# Editing a nanobody against a PD-(D/E)XK nuclease domain-containing protein

The target was a PD-(D/E)XK nuclease domain-containing protein from Erysipelotrichales.

Target sequence: QRVKRNTFINELINGNTIDAIDYLSDVLENSISYYDNYESFYHGFMIGFLKADGYEVKSNRESGKGRFDIALIPDKLTGAVIILECKHSQSIQQLVRDSNMAANQIEDKKYIRDFEECGYQKILGYGISFFKKQCYITKV

Starting nanobody, numbered sequentially along the chain: QVQLQESGGGLVQPGGSLRLSCAASGSGARLEQVGWYRQPPGKQREWVATIIVFARPNYADSVKGRFAISRDNAKNTVYLQMNDLKPEDTAVYYCNAYTKNGDSWGQGTQVTVSS

Folding the sequences together gives this model.
């Protein structure tokens, strides 16, 4: 719902990963049961969930690697760019590890430098992992 | 590294209960994820239950409804309450904790379910 989407984005802007996890998990819990799908389900779900006024949503998916990324790009250079690196975990035991690895991959991809060169002053990165209807989020 | 110490194992009759503890110690480690695993005699180690910060616990099908994992953040300790124990639950039980720097394993505690 629109209220939960706006709250999730605000929690990311504020660095509140615990509340962000809670909101996203609640939305996943209430979705229709097709979560046995692979990364393509989560990719489409996240793009649809994150469409918001004032942001451009860009995404990339690497076929066969079980991961995708999303950038929420604000209309104004004074806003915060939010970069999400996402992974589909193979088990609940891997959820936290995969979130941490995804966050580390943002640092390796140099996304921050590219957006800084475009004039953005605030760039936030998050690694997100999914397993069934659960997620974990790690701030870079 | 985080150091883990399991306790609470022992001999119990079928239908009985035990509560295992996994106490964490070491410099500054916060337990982001804790799992219980078990190794039955002559078999490979298998997953039993996992608890992640602010998430629902997850259980292997073989123990669902009988075992409950919980944590006490003030004591930096995770528990496994085992009810309605069966002979097939006999195993060495290990805890595993994941932190930002990787995972750590305890030394194990023996649980024996026998008449």
């Amino acid at each position: 719902q629109r209220v939960k989407r706006n709250t999730f984005i605000n929690e990311l802007i504020n660095g509140n990963t615990i509340d962000a996890i809670d909101y996203l998990s609640d939305v996943l819990e209430n979705s229709i049961s097709y979560y046995d799908n692979y990364e393509s389900f989560y990719h489409g779900f996240m793009i649809g969930f994150l469409k918001a006024d004032g942001y451009e949503v860009k995404s990339n998916r690497e076929s066969g690697k079980g991961r995708f990324d999303i950038a929420l790009i604000p209309d104004k250079l004074t806003g915060a760019v939010i970069i999400l690196e996402c992974k589909h975990s193979q088990s609940i035991q891997q959820l936290v590890r995969d979130s941490n690895m995804a966050a580390n991959q943002i640092e390796d991809k140099k996304y921050i430098r590219d957006f800084e060169e475009c004039g953005y002053q605030k760039i936030l990165g998050y690694g997100i992992s999914f397993f069934k209807k659960q997620c974990y989020i790690t701030k870079v | 590294q985080v150091q883990l110490q399991e306790s609470g194992g022992g001999l119990v009759q079928p239908g009985g209960s035990l509560r295992l503890s996994c106490a964490a110690s070491g410099s500054g480690a916060r337990l982001e994820q804790v799992g219980w695993y078990r190794q039955p005699p002559g078999k490979q180690r298998e997953w039993v239950a996992t608890i992640i910060v602010f998430a629902r616990p997850n259980y292997a099908d073989s123990v669902k409804g009988r075992f409950a994992i919980s944590r006490d953040n003030a004591k930096n300790t995770v528990y496994l309450q085992m009810n309605d124990l069966k002979p097939e639950d006999t195993a060495v039980y290990y805890c595993n904790a994941y932190t930002k720097n990787g995972d750590s394993w305890g030394q194990g505690t023996q649980v024996t379910v026998s008449s």

All structures, and all gains, losses and ties in rank, were computed rather than measured.

## I52V

The starting nanobody served as the template, the best design so far. Its CDR2 residue I52, which touched target I92, L95, V96 and Y136, was shortened to valine. The design ranked lower. No reliable binding pose emerged, suggesting that the missing carbon mattered to this hydrophobic contact.

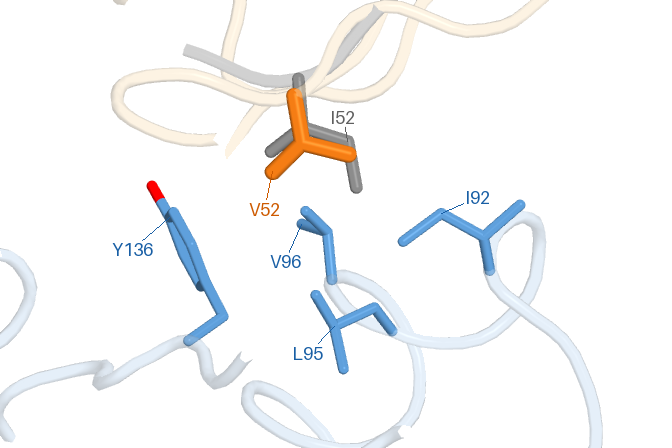
I52V beside target I92, L95, V96 and Y136, with the old side chain gray, the new one orange and target residues blue. The close-ups each come from a single predicted structure, whose polar contacts are dashed; the text follows the consensus of the predictions, so the two can differ.

## N58R

Binder N58, in CDR2, lay against target I92 and hydrogen-bonded to Q134. With arginine there, the design ranked lower and its placement was uncertain. A long, charged side chain may have been a poor neighbor for I92.

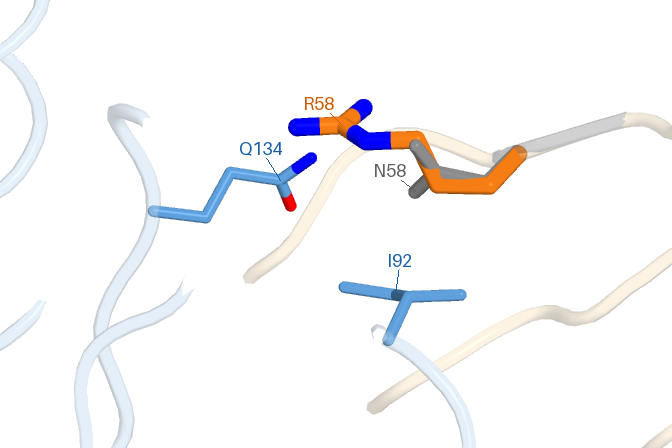
N58R laid onto the template's pose, near target I92 and Q134.

## I52M

Methionine replaced binder I52 against target I92, L95, V96 and Y136. This design ranked lower, without a dependable pose. Since valine and methionine are both nonpolar, the patch probably favored isoleucine's particular shape.

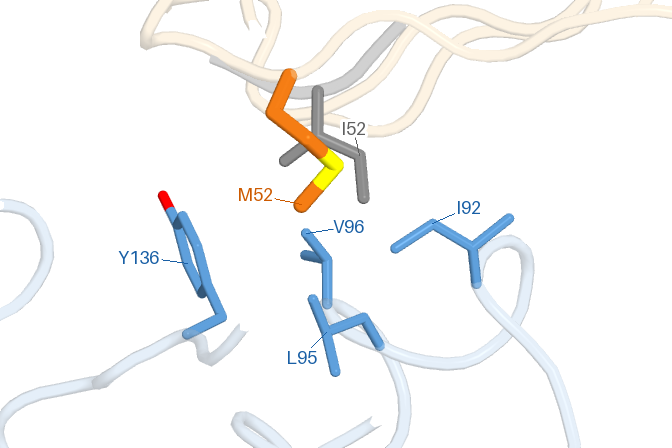
I52M with target I92, L95, V96 and Y136.

## Q33V and Y98F

Binder Q33, in CDR1, touched target Q93 and V96 and hydrogen-bonded to the Q93 backbone, while Y98, in CDR3, rested on target V96 and R97. Together, Q33V and Y98F lowered the rank and left the complex poorly defined. Valine's side chain cannot form that hydrogen bond, a plausible cause, although neither edit was tested alone.

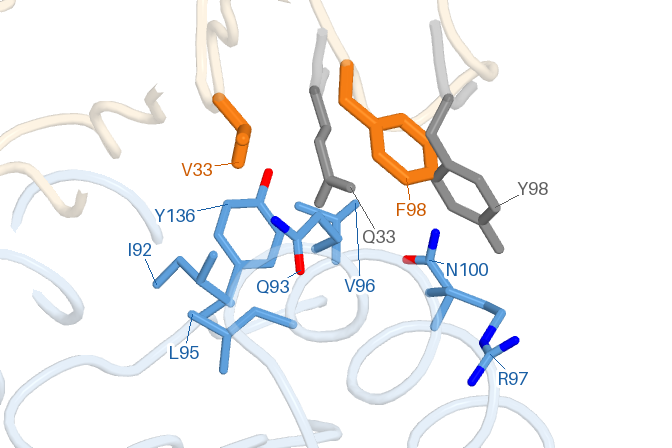
Q33V and Y98F among target residues including Q93, V96 and R97.

## N58L

Leucine took the place of binder N58, next to target I92 and Q134. The result ranked below the template and could not be placed reliably. Leucine perhaps gave up the hydrogen bond to Q134 without adding enough packing in return.

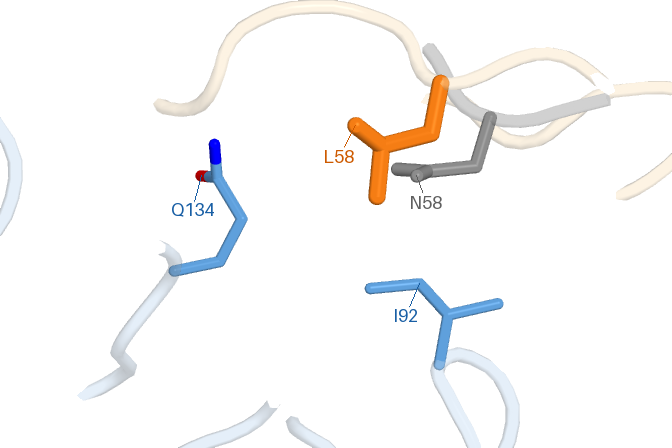
N58L beside target I92 and Q134.

## Q33N and I52S

These edits shortened binder Q33, which reached the target's Q93 backbone, and put serine in place of I52 at the hydrophobic patch. The pair ranked lower, with no trustworthy pose. Reduced reach, lost nonpolar surface or both could have been responsible.

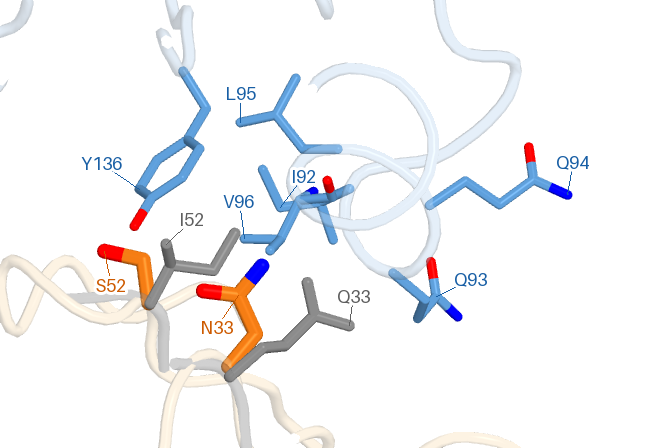
Q33N and I52S laid onto the template's pose, near target I92, Q93, V96 and Y136.

## A29S and N58F

Binder A29, in CDR1, had no consistent target contact, whereas N58 met target I92 and Q134. The design carrying A29S and N58F ranked higher and became the template. F58 lay against target I92, F131 and Q134, while S29 still lacked a steady partner. Broader packing by the aromatic ring was a plausible reason, but the edits were not separated.

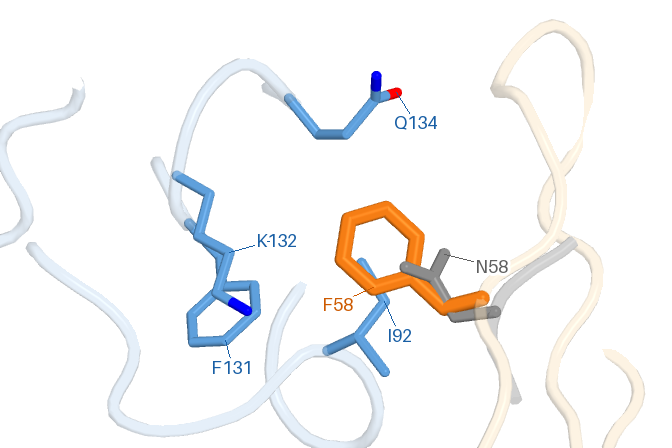
N58F with target I92, F131, K132 and Q134.

## V53N and F54T

In the binder's CDR2, V53 only grazed target Y136, and F54 touched target I18. Changing them to asparagine and threonine ranked the design far higher, and both edits were carried forward.

N53 contacted target I18 and Y136, and T54 fitted against I18, I21 and D22 on a target helix. Nearby, binder R56 gained salt bridges to target D22 and D26 and a hydrogen bond to the D22 backbone. Binder I52 lost target I92 and L95, and binder F58 lost target F131. The smaller, more polar pair may have let the loop settle against the helix's acidic face, outweighing the lost packing.

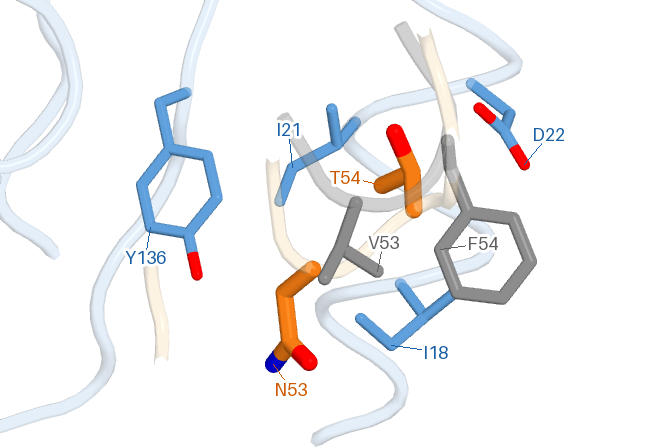
V53N and F54T with target I18, I21, D22 and Y136.

## F58L

Binder F58, resting on target I92 and Q134, became leucine. The rank fell far below the template's, and no credible pose was found. A branched side chain apparently could not stand in for the flat ring.

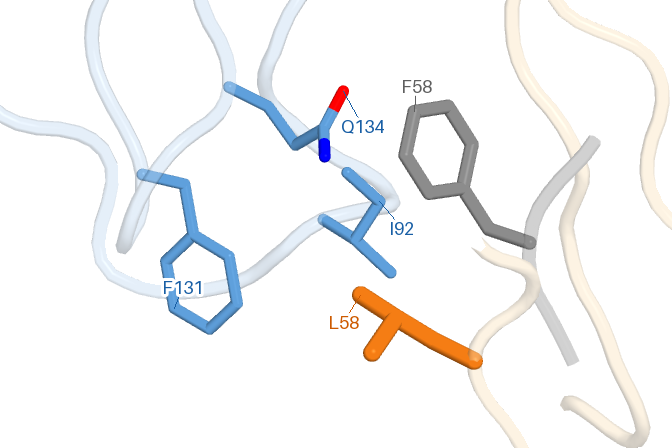
F58L near target I92, F131 and Q134.

## E32G

Binder E32, in CDR1, touched target V96 and hydrogen-bonded to N100 and Y136. The glycine design ranked far lower, its binding mode unresolved. Removing the side chain presumably cost those interactions and may also have loosened the loop.

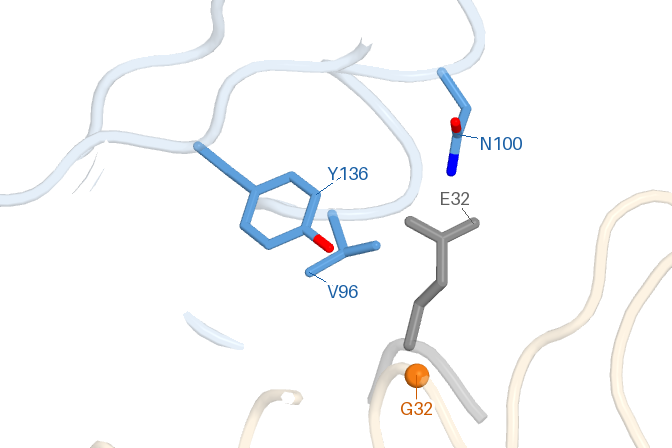
E32G laid onto the template's pose, with target V96, N100 and Y136.

## T50I and D103N

Binder T50, in CDR2, touched target I92, and D103, in CDR3, formed a salt bridge with target R97. With T50I and D103N the rank was essentially unchanged, so the template stayed. I50 kept the I92 contact, while N103 had no persistent partner. Either the salt bridge contributed little or the edits offset each other.

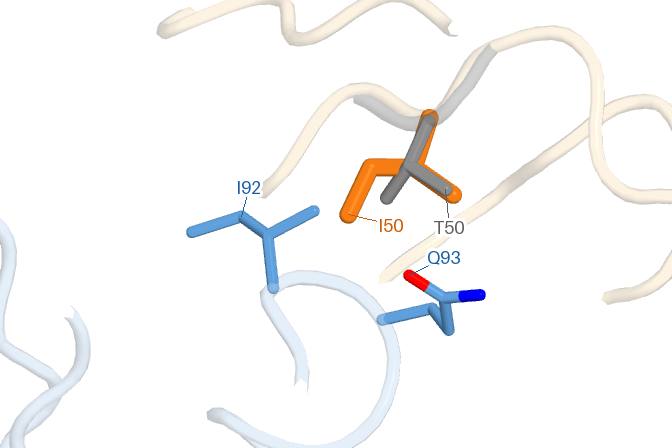
T50I beside target I92 and Q93.

## T50P and R56H

Proline replaced binder T50 beside target I92, and histidine replaced binder R56. The arginine had formed salt bridges with target D22, D26 and E29 and hydrogen bonds with Q134 and the D22 backbone. This design ranked far lower and lacked a reliable pose. Histidine, shorter and mostly neutral, probably could not sustain that network, though proline might also have distorted the binder's backbone.

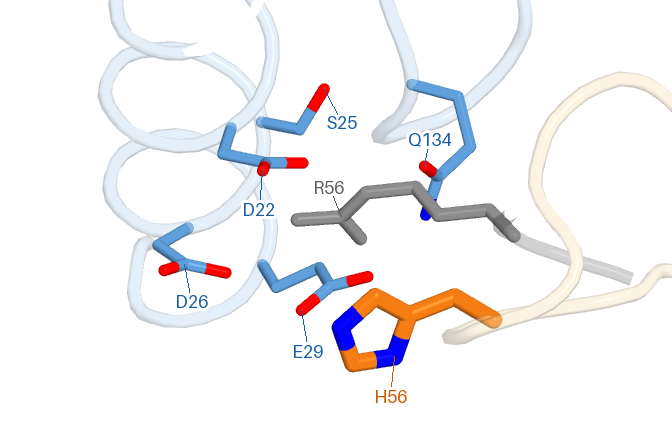
R56H laid onto the template's pose, facing target D22, S25, D26, E29 and Q134.

## E32W and R56K

Binder E32, hydrogen-bonded to target N100 and Y136, became tryptophan, while R56, facing the target's acidic helix, became lysine. The combination ranked far lower, and its placement was doubtful. Tryptophan may have crowded its site, or lysine may have lacked arginine's spread of hydrogen-bond donors despite keeping the charge.

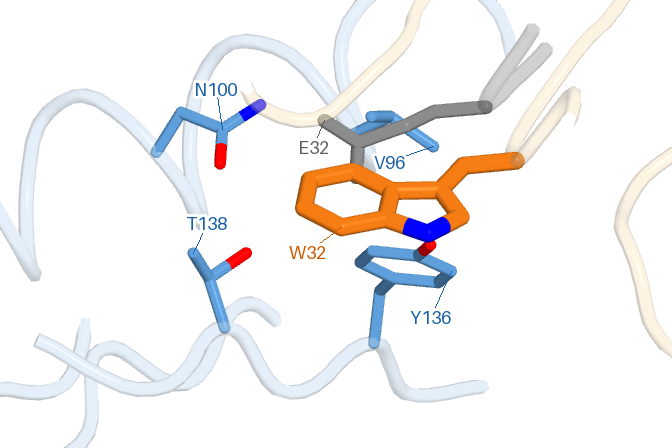
E32W with target V96, N100, Y136 and T138.

## N53R

Arginine was substituted for binder N53, which touched target I18 and Y136. A lower rank followed. R53 kept only I18, and binder R56 lost its bonds to target D22. Binder I52 traded target V96 for I92 and L95, and binder E32 gained packing against target Y136. The longer side chain may have nudged CDR2 away from D22.

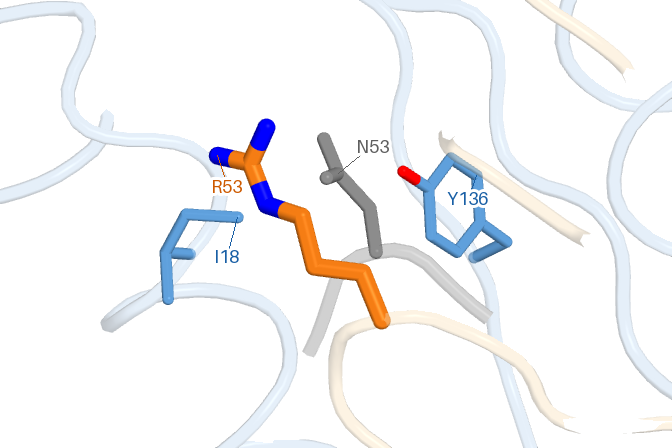
N53R beside target I18 and Y136.

## Q33N and F58V

Binder Q33 bonded to the target's Q93 backbone and touched V96, while binder F58 met target I92 and Q134. Shortened to asparagine and valine, they gave a design that ranked far lower, with no well-defined pose. Either side chain could have fallen short of its partners.

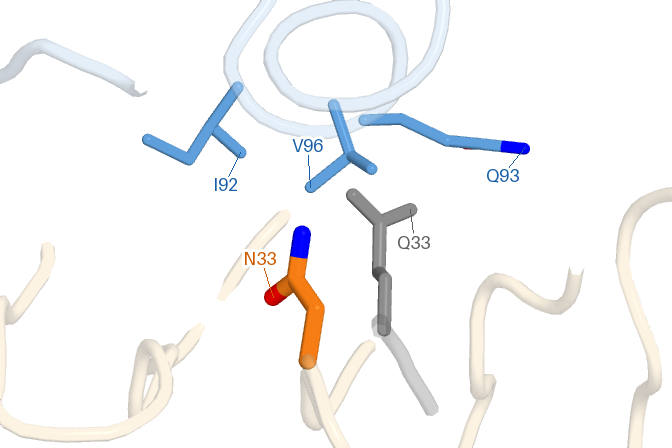
Q33N near target I92, Q93 and V96.

## F58A

This edit removed the ring that binder F58 presented to target I92 and Q134. The design ranked lower. A58 touched only I92, binder N53 lost target Y136, and binder R56 lost its bonds to target D22, suggesting that the ring helped position the loop. The contacts did not explain why alanine cost less than leucine.

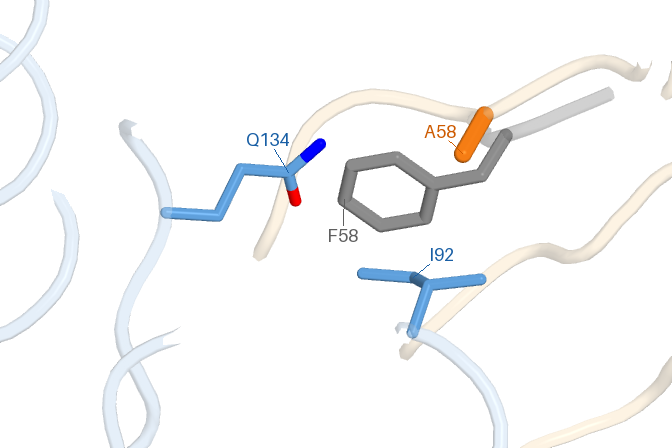
F58A with target I92 and Q134.

## E32Q

Binder E32, which touched target V96 and hydrogen-bonded to N100 and Y136, was exchanged for its neutral amide counterpart. The design ranked higher and became the template.

Q32 kept the V96 contact and the N100 bond, and now lay against Y136 without a hydrogen bond. Binder K100 gained contact with target T138 and a hydrogen bond to the target's K139 backbone. Binder I52 lost target V96, and binder D103 lost its salt bridge to target R97. Keeping the reach while dropping the charge may have made the side chain easier to bury beside V96 and Y136.

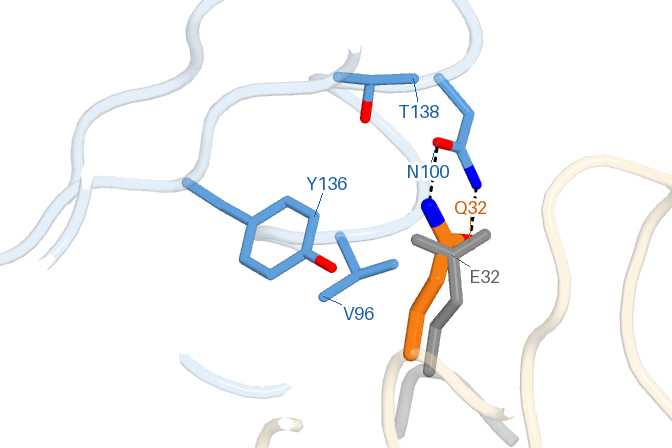
E32Q with target V96, N100, Y136 and T138.

## A29S, E32Q, V53N, F54T and N58F together

The best design carried these five edits. It ranked far higher than the starting nanobody, and its interface was predicted with confidence.

Final sequence: QVQLQESGGGLVQPGGSLRLSCAASGSGSRLQQVGWYRQPPGKQREWVATIINTARPFYADSVKGRFAISRDNAKNTVYLQMNDLKPEDTAVYYCNAYTKNGDSWGQGTQVTVSS

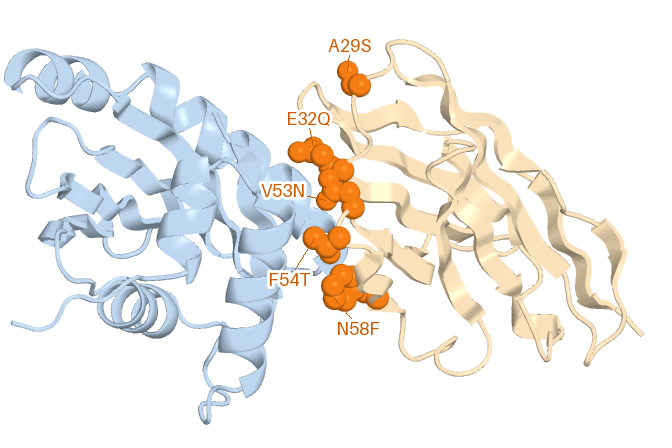
The final complex, with the target pale blue, the binder pale orange and side chains that differ from the start as orange spheres.

## What the predictions favored

At the target helix bearing D22, D26 and E29, the predictions favored arginine at binder position 56, alongside the compact polar pair N53 and T54. That pair brought the largest gain, and in the final model N53 hydrogen-bonded to target Y136. Position 58 favored an aromatic ring against target I92 and Q134, and position 32 a neutral amide long enough to reach target N100.

Binder Q33, I52 and Y98 were retained, meeting the target's Q93 backbone, Y136, and V96 and R97, respectively. Binder W47, T99 and K100 completed the modelled interface but were never edited.

The predictions argued against glycine at binder position 32, valine or methionine at 52, arginine at 53, and arginine, leucine or alanine at 58. Tryptophan at 32, proline at 50, serine at 52 and replacements of Q33, R56 or Y98 appeared only in lower-ranking pairs, so the case against each was less certain.